Reading an Antibody Interface on Pullulanase, One Mutant at a Time

The target is pullulanase from Paenibacillus, an enzyme that cuts the branch points of starch-like glucans; the sequence shown may be only one of its domains. The binder is an antibody Fv, a heavy-chain and a light-chain variable domain. Residues are numbered sequentially along each chain as shown.

Target: MEFDYCELELHEPSGLLQISVGCRFVDEPNELYVIVLDAGEDGAVNRLQLMFNGMDCRYAFKAEESEAVLQYVRTSIAETEYASWFKNSLIYYDDNKK

Starting design: VH: DVQLQESGPGLVKPSQSLSLTCSVTGYSITGRRWWNWIRQFPGNKLEWMGYIFNRGTIYYNPSLKNRVSITRDTSKNQFFLKLNSVTAEDTARYYCTRGYNGLDYWGQGTLVTVSA VL: DIVMTQSQKFMSTSVGDRVSITCKASQNIGNYLAWYQQKPGQSPKLLIYSASDRYTGVPDRFTGSGSGTDFTLTINNMKSEDLADYFCQQLRSTPLTFGAGTKLELK

Predicted complex (target, then binder):
């Protein structure tokens, strides 16, 4: 899993930071996937989802993959006004577990 | 509520360019969705023309042989289709759509006729 | 390009019937398949995504099944408002190609 870009937009109605991370997998080097995250001001991530061509891949992230995504996000936004959102730690709670 | 509406000239002469606008309300086109152009020919055949996503990642149908371009104006919440060097075979109803787990919102479509 | 084949152009049916519309992909597309309904004079509407998931507001009489190359849209207890054209689309690989459509007609 290799990361290509990180883009963000504040979604003002919800107060959540909407984050998109472009990524590629080693076995599919020519296919660009998108990881979508939603984060609150406290650094709580409440969405972590892999998408491709507008379709939810229903991908189950491993703990090391989730942490790698979060670290890439922190590094990528360090020069923005949102850098403090991620300084204290990020915790992803998987809402899809039933 | 999310709405998409196509606009542009309904009649285009052969060899000219077709230009269409999709106006989007109820959702930001910079949001994490795929913005597509689809056309439907006489006889009901559907053809995907391309999409633009997020940071401006664009994929086109190669059957259009570089005649197509998709652009956007985020300040107006609009995205655009341009199709160059049109012929009568480009006569179709053109739709703009939003993609998120399938093409979940469609405009009404606009008929474009290519005729002398 | 991945070719999507809907071998039945027309299907005659009656209210109350169970109808199955098929769609075949020229190569494995996993479950990256959507179904659309189009009534005369209207835009297509999404029915099913990911081969088997109903879009919001779609009645449960519509069921999608299959994976890989062979897919089926089933309408249980056919209603008059279900008379329409039905299209499949693959989203596994660009270009995101459609089937030619199947038109449901009354007997």
């Amino acid at each position: 899993m290799e990361f290509d870009y990180c883009e963000l937009e504040l979604h003002e109605p919800s107060g959540l930071l909407q984050i998109s991370v472009g990524c590629r997998f080693v076995d599919e080097p020519n296919e660009l996937y998108v990881i979508v995250l939603d984060a609150g001001e406290d650094g709580a991530v409440n969405r972590l989802q892999l998408m491709f061509n507008g379709m939810d891949c229903r991908y189950a992230f491993k703990a090391e993959e989730s942490e790698a995504v979060l670290q890439y996000v922190r590094t990528s936004i360090a020069e923005t006004e949102y850098a403090s959102w991620f300084k204290n730690s990020l915790i992803y709670y998987d809402d899809n577990k039933k | 509520d999310v709405q998409l509406q196509e606009s542009g000239p309904g009649l285009v002469k052969p060899s000219q360019s077709l230009s269409l606008t999709c106006s989007v309300t109820g959702y930001s086109i910079t949001g994490r969705r795929w913005w597509n152009w689809i056309r439907q020919f006489p006889g009901n055949k559907l053809e995907w023309m391309g999409y633009i996503f997020n940071r401006g990642t664009i994929y086109y149908n190669p059957s259009l042989k570089n005649r197509v371009s998709i652009t956007r104006d985020t300040s107006k919440n609009q995205f655009f289709l341009k199709l160059n060097s049109v012929t009568a075979e480009d006569t179709a109803r053109y739709y703009c759509t939003r993609g998120y787990n399938g093409l979940d919102y469609w405009g009404q479509g606009t008929l474009v006729t290519v005729s002398a | 390009d991945i070719v999507m084949t809907q071998s039945q152009k027309f299907m005659s049916t009656s209210v109350g019937d169970r109808v199955s519309i098929t769609c075949k992909a020229s190569q494995n597309i996993g479950n990256y398949l959507a179904w659309y309904q189009q009534k005369p004079g209207q835009s297509p509407k999404l029915l099913i995504y990911s081969a088997s998931d109903r879009y919001t507001g779609v009645p449960d009489r519509f069921t999608g099944s299959g994976s890989g190359t062979d897919f089926t849209l089933t309408i249980n207890n056919m209603k008059s408002e279900d008379l329409a054209d039905y299209f499949c689309q693959q989203l596994r690989s660009t270009p995101l190609t459609f089937g030619a459509g199947t038109k449901l007609e009354l007997k």

All structures and binding effects here are computed by a structure prediction model; none is measured.

The starting design sits across target strands and the loop around Asn53 to Arg58. In the heavy chain, Arg32 pairs with target Asp38, Trp34 covers Met51, Asn53 and Gly54, and Phe53 rests on Val34. Heavy-chain Tyr100 hydrogen-bonds to target Arg47, while Asn101 holds the backbone of Gly54 and Asp56. In the light chain, Tyr32 and Leu91 lie against Met55, Asp53 pairs with Arg58, and Arg92 pairs with Glu28. Each mutant below is built from the working design, the best one so far.

1. Problem: The mutant Y100R/N101P/G102N rewrites the tip of heavy-chain CDR-H3. Does binding rise or fall?
Solution: The mutant is predicted to diminish binding severely, so the working design stays. Tyr100 had bonded to target Arg47 and lain on Met51, and Asn101 had held Gly54 and Asp56. The model finds no reliable placement for the replacements. Arginine near Arg47 probably brings repulsion, though the three changes cannot be separated.

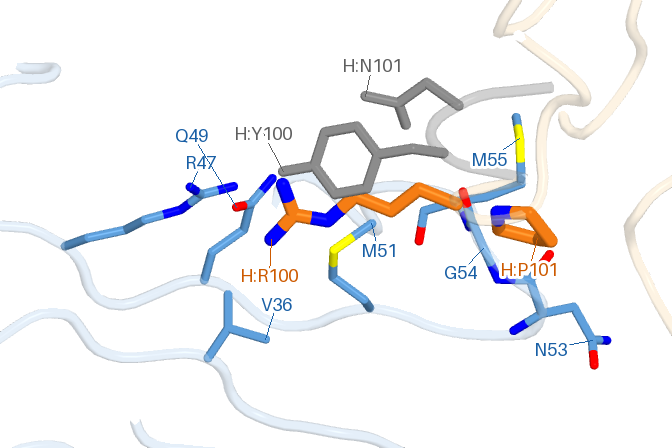
Heavy-chain Y100R and N101P near target Arg47, Met51 and Gly54, laid onto the earlier pose, with the old side chains gray, the new ones orange and the target's residues blue. Here and below, any dashes link polar atoms that lie close in one sampled model; a bond that most other predictions lack is treated as absent in the text.

2. Problem: In the mutant G102K, a heavy-chain CDR-H3 glycine becomes lysine. What follows?
Solution: The replacement is expected to hurt badly, and the working design is kept. Gly102 only grazes target Gly54 and Met55, and the mutant's pose is too uncertain to show new contacts. A long, charged side chain likely has little room where glycine had none.

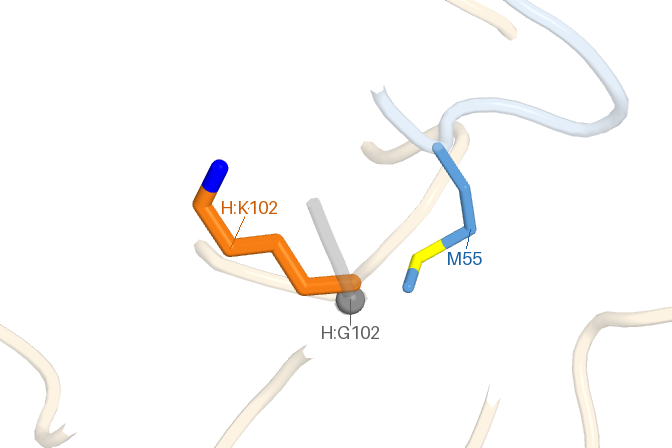
Heavy-chain G102K beside target Met55, laid onto the earlier pose.

3. Problem: The mutant Y51R puts arginine at a heavy-chain CDR-H2 tyrosine. Is that an improvement?
Solution: No; it is strongly disfavored by the calculation, and the working design does not change. Tyr51 both hydrogen-bonds to target Asn53 and lies against it. No trustworthy pose emerges for Arg51. Arginine can still form hydrogen bonds, so the loss of the aromatic ring is the likelier trouble.

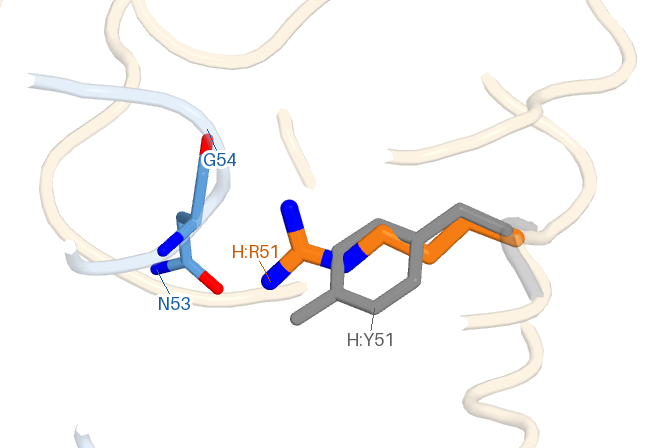
Heavy-chain Y51R near target Asn53 and Gly54, laid onto the earlier pose.

4. Problem: In light-chain CDR-L3, the mutant R92W trades a charged side chain for a large aromatic one. Does the trade pay?
Solution: The replacement is predicted to be very harmful, so Arg92 remains for now. It forms a salt bridge with target Glu28, which tryptophan cannot make. The bulk of tryptophan may also fit poorly, but with no dependable pose this stays a guess.

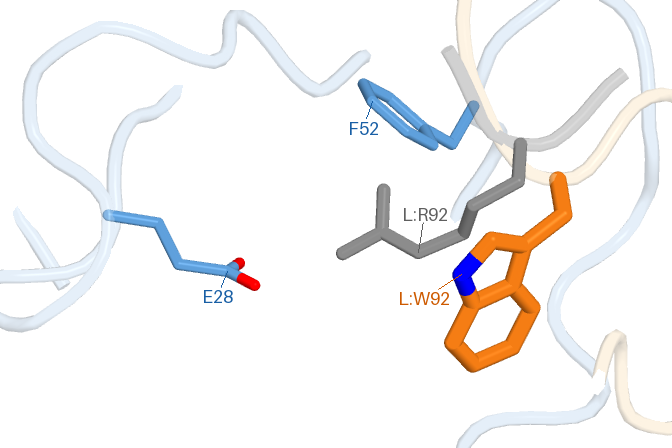
Light-chain R92W near target Glu28 and Phe52.

5. Problem: The mutant W34F swaps one aromatic residue for a smaller one in heavy-chain CDR-H1. Is phenylalanine enough?
Solution: The calculation disfavors it, by a plain rather than a large margin, and Trp34 is retained. The tryptophan covers target Met51, Asn53 and Gly54; where Phe34 would settle is unclear. Its smaller surface probably covers this patch less well.

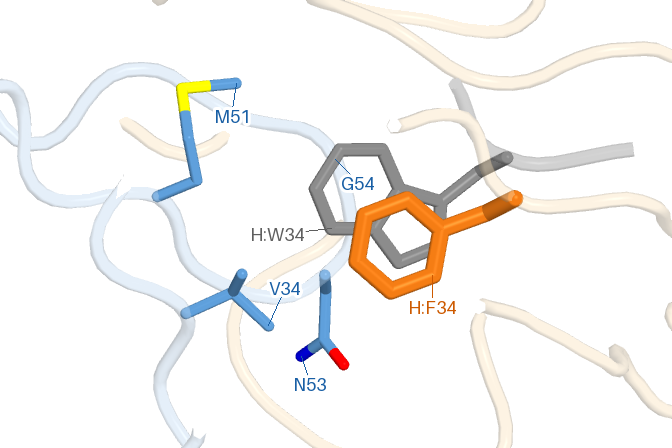
Heavy-chain W34F near target Val34, Met51, Asn53 and Gly54.

6. Problem: The mutant F53V/G102T in the heavy chain and L96I in the light chain touches three loops at once. How does it fare?
Solution: It is expected to hurt binding greatly, and none of the replacements is carried forward. Phe53 had lain on target Val34, Leu96 on Asn53, and Gly102 had only skimmed Gly54 and Met55. Valine offers less surface than phenylalanine, one plausible cause, but the mutant cannot say which change matters most.

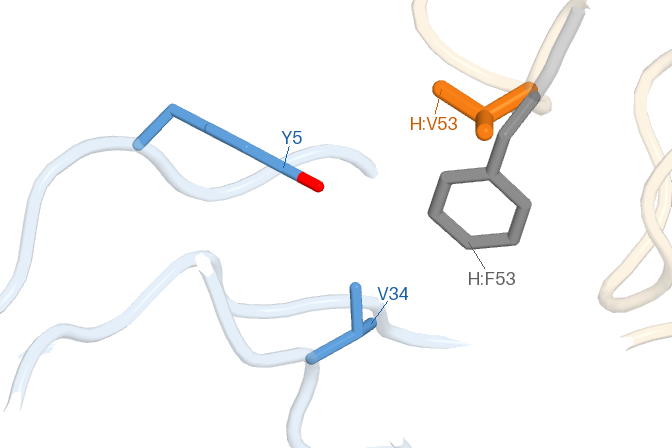
Heavy-chain F53V near target Tyr5 and Val34, laid onto the earlier pose.

7. Problem: Heavy-chain W34Q/F53Y is joined by light-chain S50I. Can the interface absorb all three?
Solution: Apparently not: the mutant is predicted to diminish binding by a large margin, and the working design stands. Trp34 and Phe53 supply nonpolar contact to target Met51 and Val34, while Ser50 hardly meets Met55 and Arg58. Polar glutamine is a poor stand-in for tryptophan and may contribute, yet the blame cannot be divided.

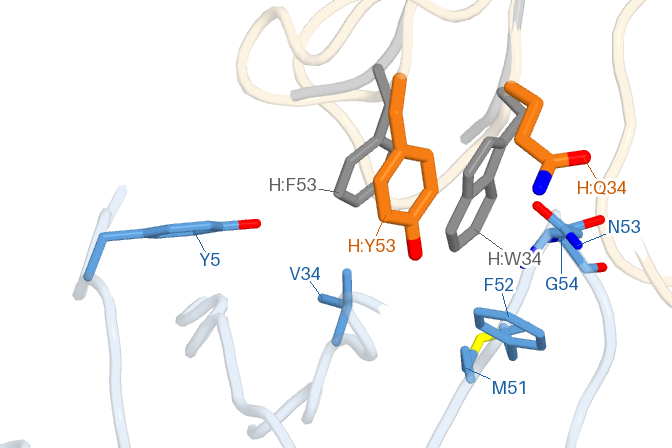
Heavy-chain W34Q and F53Y near target Val34, Met51 and Asn53, laid onto the earlier pose.

8. Problem: The mutant T30D places an acid in heavy-chain CDR-H1, close to target Glu9. Does it matter?
Solution: The replacement is predicted to be harmless, with no real change, so the working design keeps Thr30. Both residues make only marginal contact with Glu9. That slight contact may be why two like charges cost so little; the mutant also loses the packing of heavy-chain Arg55 on target Tyr5.

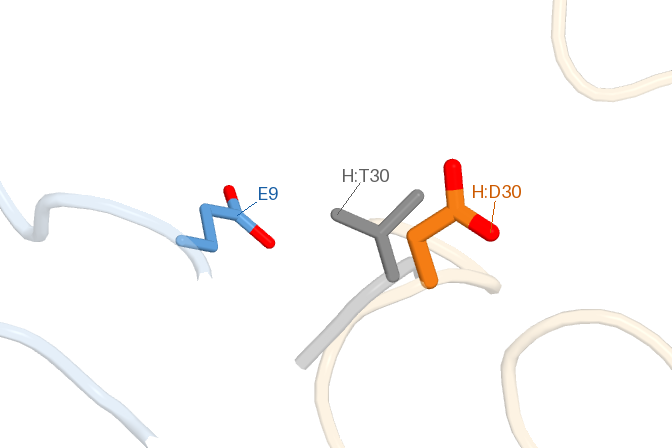
Heavy-chain T30D near target Glu9.

9. Problem: The mutant G99L gives a side chain to a heavy-chain CDR-H3 glycine. Is it useful?
Solution: Yes, it is predicted to boost binding clearly, and G99L enters the working design. Gly99 had no lasting contact with the target, whereas Leu99 lies against Gly54. Trp34 gives up its contact with Asn53, so the gain probably reflects the added nonpolar surface of leucine.

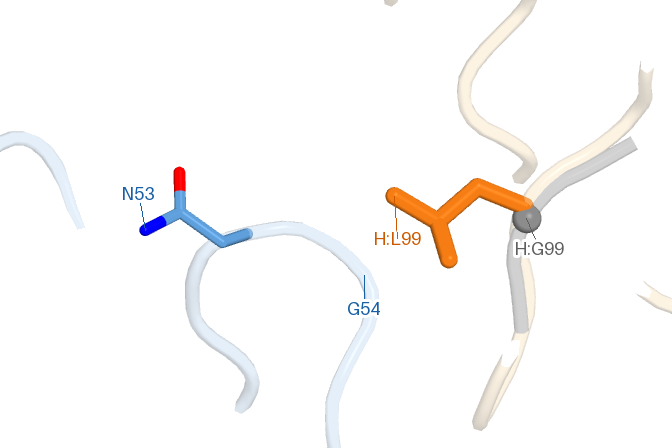
Heavy-chain G99L near target Asn53 and Gly54.

10. Problem: The mutant R32D/L99F in the heavy chain and D53N in the light chain alters two charged positions and the new leucine. What is the result?
Solution: Binding is expected to suffer heavily, and all three replacements are dropped. Arg32 had paired with target Asp38, bonded to the backbone of Ile19 and Leu37, and covered Gln18 and Val36; light-chain Asp53 had paired with Arg58. An aspartate facing Asp38 should repel it, a likely but unisolated cause.

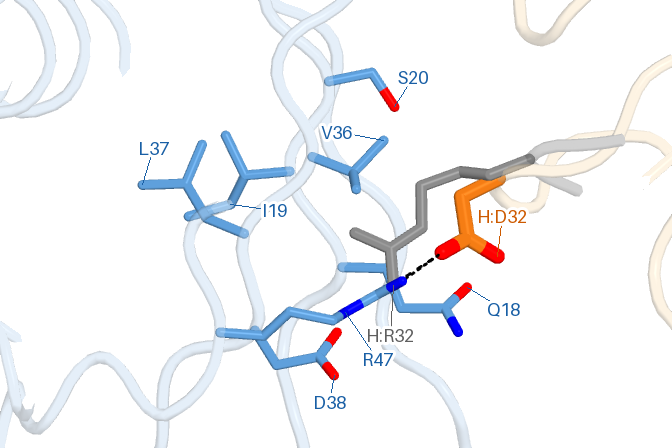
Heavy-chain R32D near target Gln18, Val36, Asp38 and Arg47.

11. Problem: The mutant R55G strips a heavy-chain CDR-H2 arginine down to glycine. How much is lost?
Solution: Practically nothing; the calculation rates the two as equals, and the working design keeps Arg55. The salt bridge with target Glu7 disappears, and Gly55 has no stable contact. Tyr100 gains a hydrogen bond to Gln49. The salt bridge, it seems, adds little.

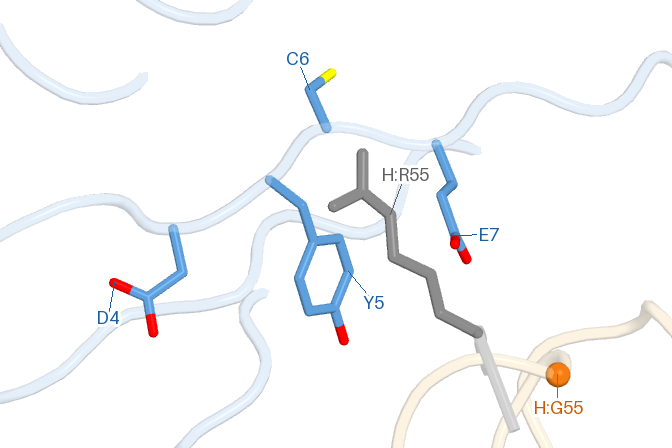
Heavy-chain R55G near target Tyr5 and Glu7.

12. Problem: The mutant F53I keeps heavy-chain position 53 nonpolar but removes the ring. Is that sufficient?
Solution: The replacement is predicted to be harmful, to a moderate degree, and Phe53 stays. Ile53 merely brushes target Tyr5, Leu32 and Val34, where phenylalanine had rested firmly on Val34. Neighbors adjust: Trp34 reaches Val34, Thr57 reaches Leu32 and Leu99 reaches Asn53. These gains evidently do not repay the lost aromatic surface.

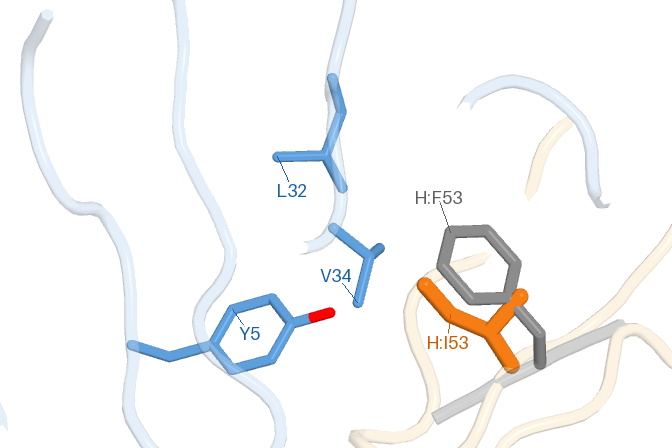
Heavy-chain F53I near target Tyr5, Leu32 and Val34.

13. Problem: The mutant W34Y tries another aromatic residue at heavy-chain position 34. Does tyrosine serve?
Solution: It is heavily disfavored by the calculation, so Trp34 remains in the working design. Tyr34 touches target Asn53 and Gly54 but leaves Met51. Contacts of heavy-chain Tyr51 and light-chain Leu96 with Asn53, and of Phe53 with Val34, also vanish, although Leu99 gains Asn53. Tyrosine's smaller, more polar side chain probably suits Met51 less.

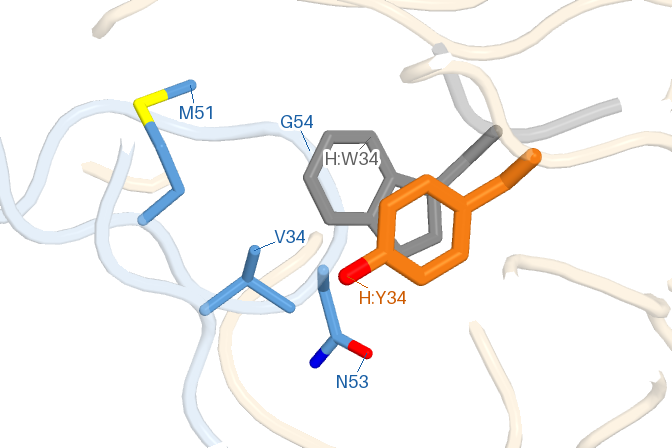
Heavy-chain W34Y near target Val34, Met51, Asn53 and Gly54.

14. Problem: The mutant G56R adds a long, positive side chain to heavy-chain CDR-H2. Is it welcome?
Solution: It is predicted to be helpful, by a clear margin, and G56R joins the working design. Gly56 had no steady partner; Arg56 forms a salt bridge with target Asp4 and lies on Tyr5. Nearby, Thr57 bonds to Tyr5 and Phe53 gains Ser20, while Arg55 no longer packs on Glu7. Opposite charge at Asp4 is the likely benefit.

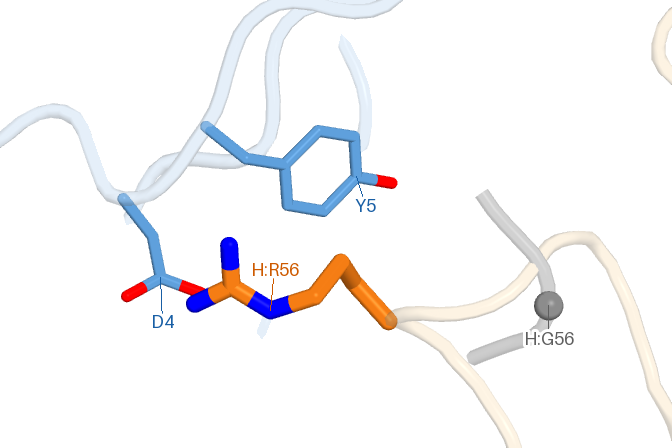
Heavy-chain G56R near target Asp4 and Tyr5, with the old binder laid onto the new pose.

15. Problem: The mutant R55E in the heavy chain and S52T/R92H in the light chain removes two arginines. Does binding survive?
Solution: It improves: the mutant is favored by the calculation, plainly so, and all three replacements enter the working design. Glu55 sits near target Glu7, a like charge that should not help. His92 loses the salt bridge with Glu28, but its backbone hydrogen-bonds to Asn53. Position 52 has no steady contact either way. Heavy-chain Tyr59 now bonds to the backbone of Asn30 and Leu32, which may underlie the gain, though no single change can be credited.

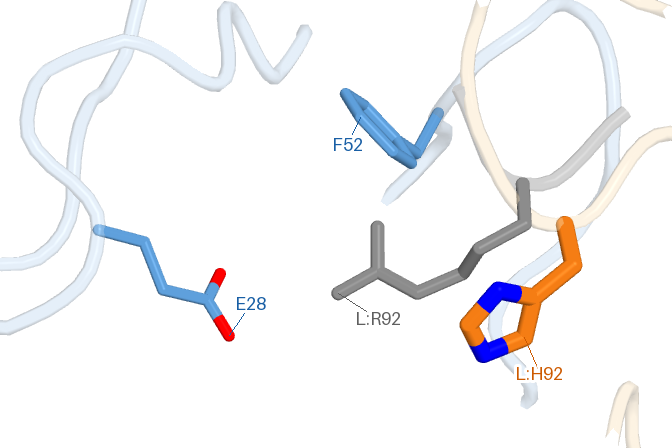
Light-chain R92H near target Glu28 and Phe52.

16. Problem: The mutant L99T/Y100F in the heavy chain and T94L in the light chain shifts polarity at three places. Which way does it go?
Solution: It is expected to hurt, moderately, and the working design is unchanged. Phe100 still lies on target Met51 but, lacking a hydroxyl, loses the hydrogen bond to Arg47. Thr99 drops Asn53 and keeps Gly54. Leu94 gains Asn53, while the backbone bond from His92 is lost. The individual shares stay unknown.

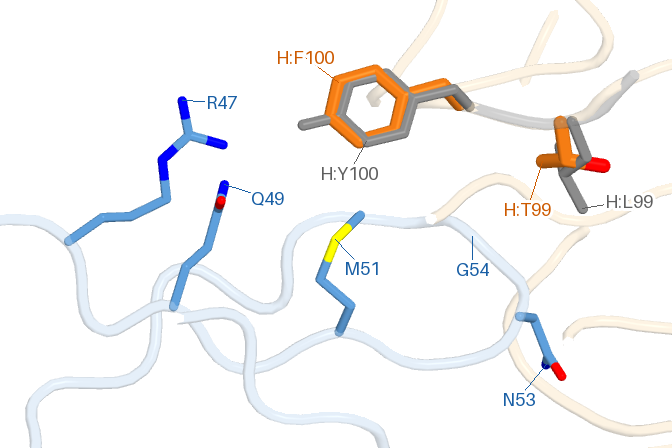
Heavy-chain L99T and Y100F near target Arg47, Met51, Asn53 and Gly54.

17. Problem: The mutant S50N enlarges a polar residue in light-chain CDR-L2. Is there an effect?
Solution: None worth noting; the replacement is predicted to be neutral, and Ser50 is kept. Serine and asparagine alike just graze target Met55 and Arg58. A polar-for-polar change at so light a contact plausibly alters little.

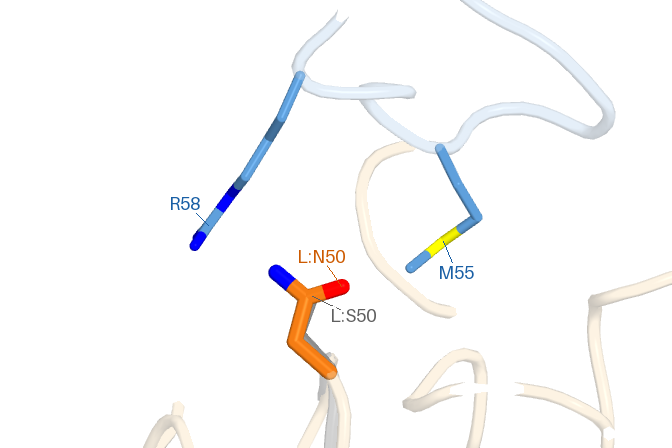
Light-chain S50N near target Met55 and Arg58.

18. Problem: The mutant W34L/L99T in the heavy chain is combined with Y32K in the light chain. Does the interface hold?
Solution: It is predicted to weaken binding drastically, and the working design stays as it is. Trp34 had covered target Val34, Met51 and Gly54, Leu99 had met Asn53 and Gly54, and light-chain Tyr32 had lain on Met55. No convincing pose replaces them. Two aromatic surfaces go at once, a probable cause, but the effects are entangled.

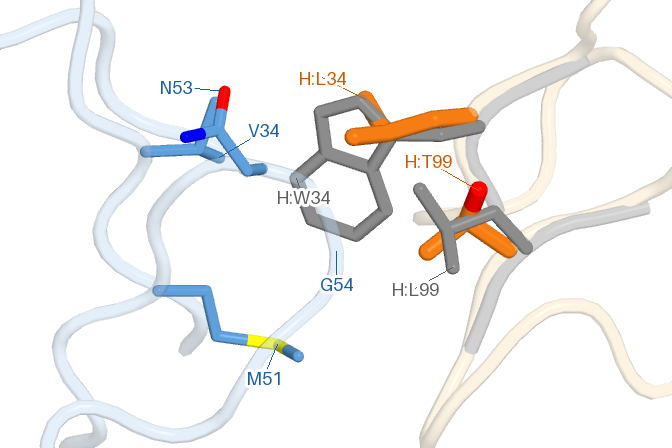
Heavy-chain W34L and L99T near target Val34, Met51, Asn53 and Gly54, laid onto the earlier pose.

The best design overall is therefore the one completed by R55E/S52T/R92H, which also carries G99L and G56R. It is predicted to bind far better than the starting design.

Final design: VH: DVQLQESGPGLVKPSQSLSLTCSVTGYSITGRRWWNWIRQFPGNKLEWMGYIFNERTIYYNPSLKNRVSITRDTSKNQFFLKLNSVTAEDTARYYCTRLYNGLDYWGQGTLVTVSA VL: DIVMTQSQKFMSTSVGDRVSITCKASQNIGNYLAWYQQKPGQSPKLLIYSATDRYTGVPDRFTGSGSGTDFTLTINNMKSEDLADYFCQQLHSTPLTFGAGTKLELK

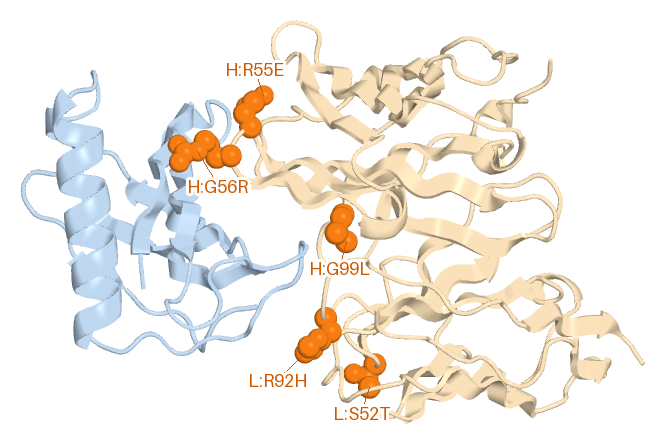
The whole final complex, with the target pale blue, the binder pale orange and the side chains that differ from the start as orange spheres.

What does this target want from a binder? The predictions favor a broad aromatic residue at heavy-chain position 34, over target Val34, Met51 and Gly54. Tryptophan outranks phenylalanine and tyrosine when each is tried alone, and mutants containing glutamine or leucine there also fail. At heavy-chain position 53, phenylalanine suits Val34 and Ser20 better than isoleucine; valine and tyrosine appear only in mixed mutants that do poorly. Heavy-chain Tyr51, which serves Asn53, should not become arginine.

Charge matters by location. Heavy-chain Arg32 matches Asp38, and reversing it looks unwise, though that was tried only alongside other changes. Arginine at heavy-chain position 56 suits the edge at Asp4 and Tyr5. Position 55 is more tolerant: glycine costs nothing, and glutamate is acceptable within a favored combination.

In CDR-H3, leucine at heavy-chain position 99 helps against Gly54, while position 102 should stay glycine, since lysine is very costly there. Tyr100 and Asn101 are best kept, with the caution that their replacements were never isolated. In the light chain, tryptophan at position 92 is to be avoided, whereas histidine is compatible with improvement. Tyr32, Asp53, Leu91 and Leu96 complete the contacts with Met55, Arg58 and Asn53, and the predictions give no reason to alter them. Light contacts, such as heavy-chain Thr30 and light-chain Ser50, tolerate the small polar or acidic changes tried alone, and so offer little leverage.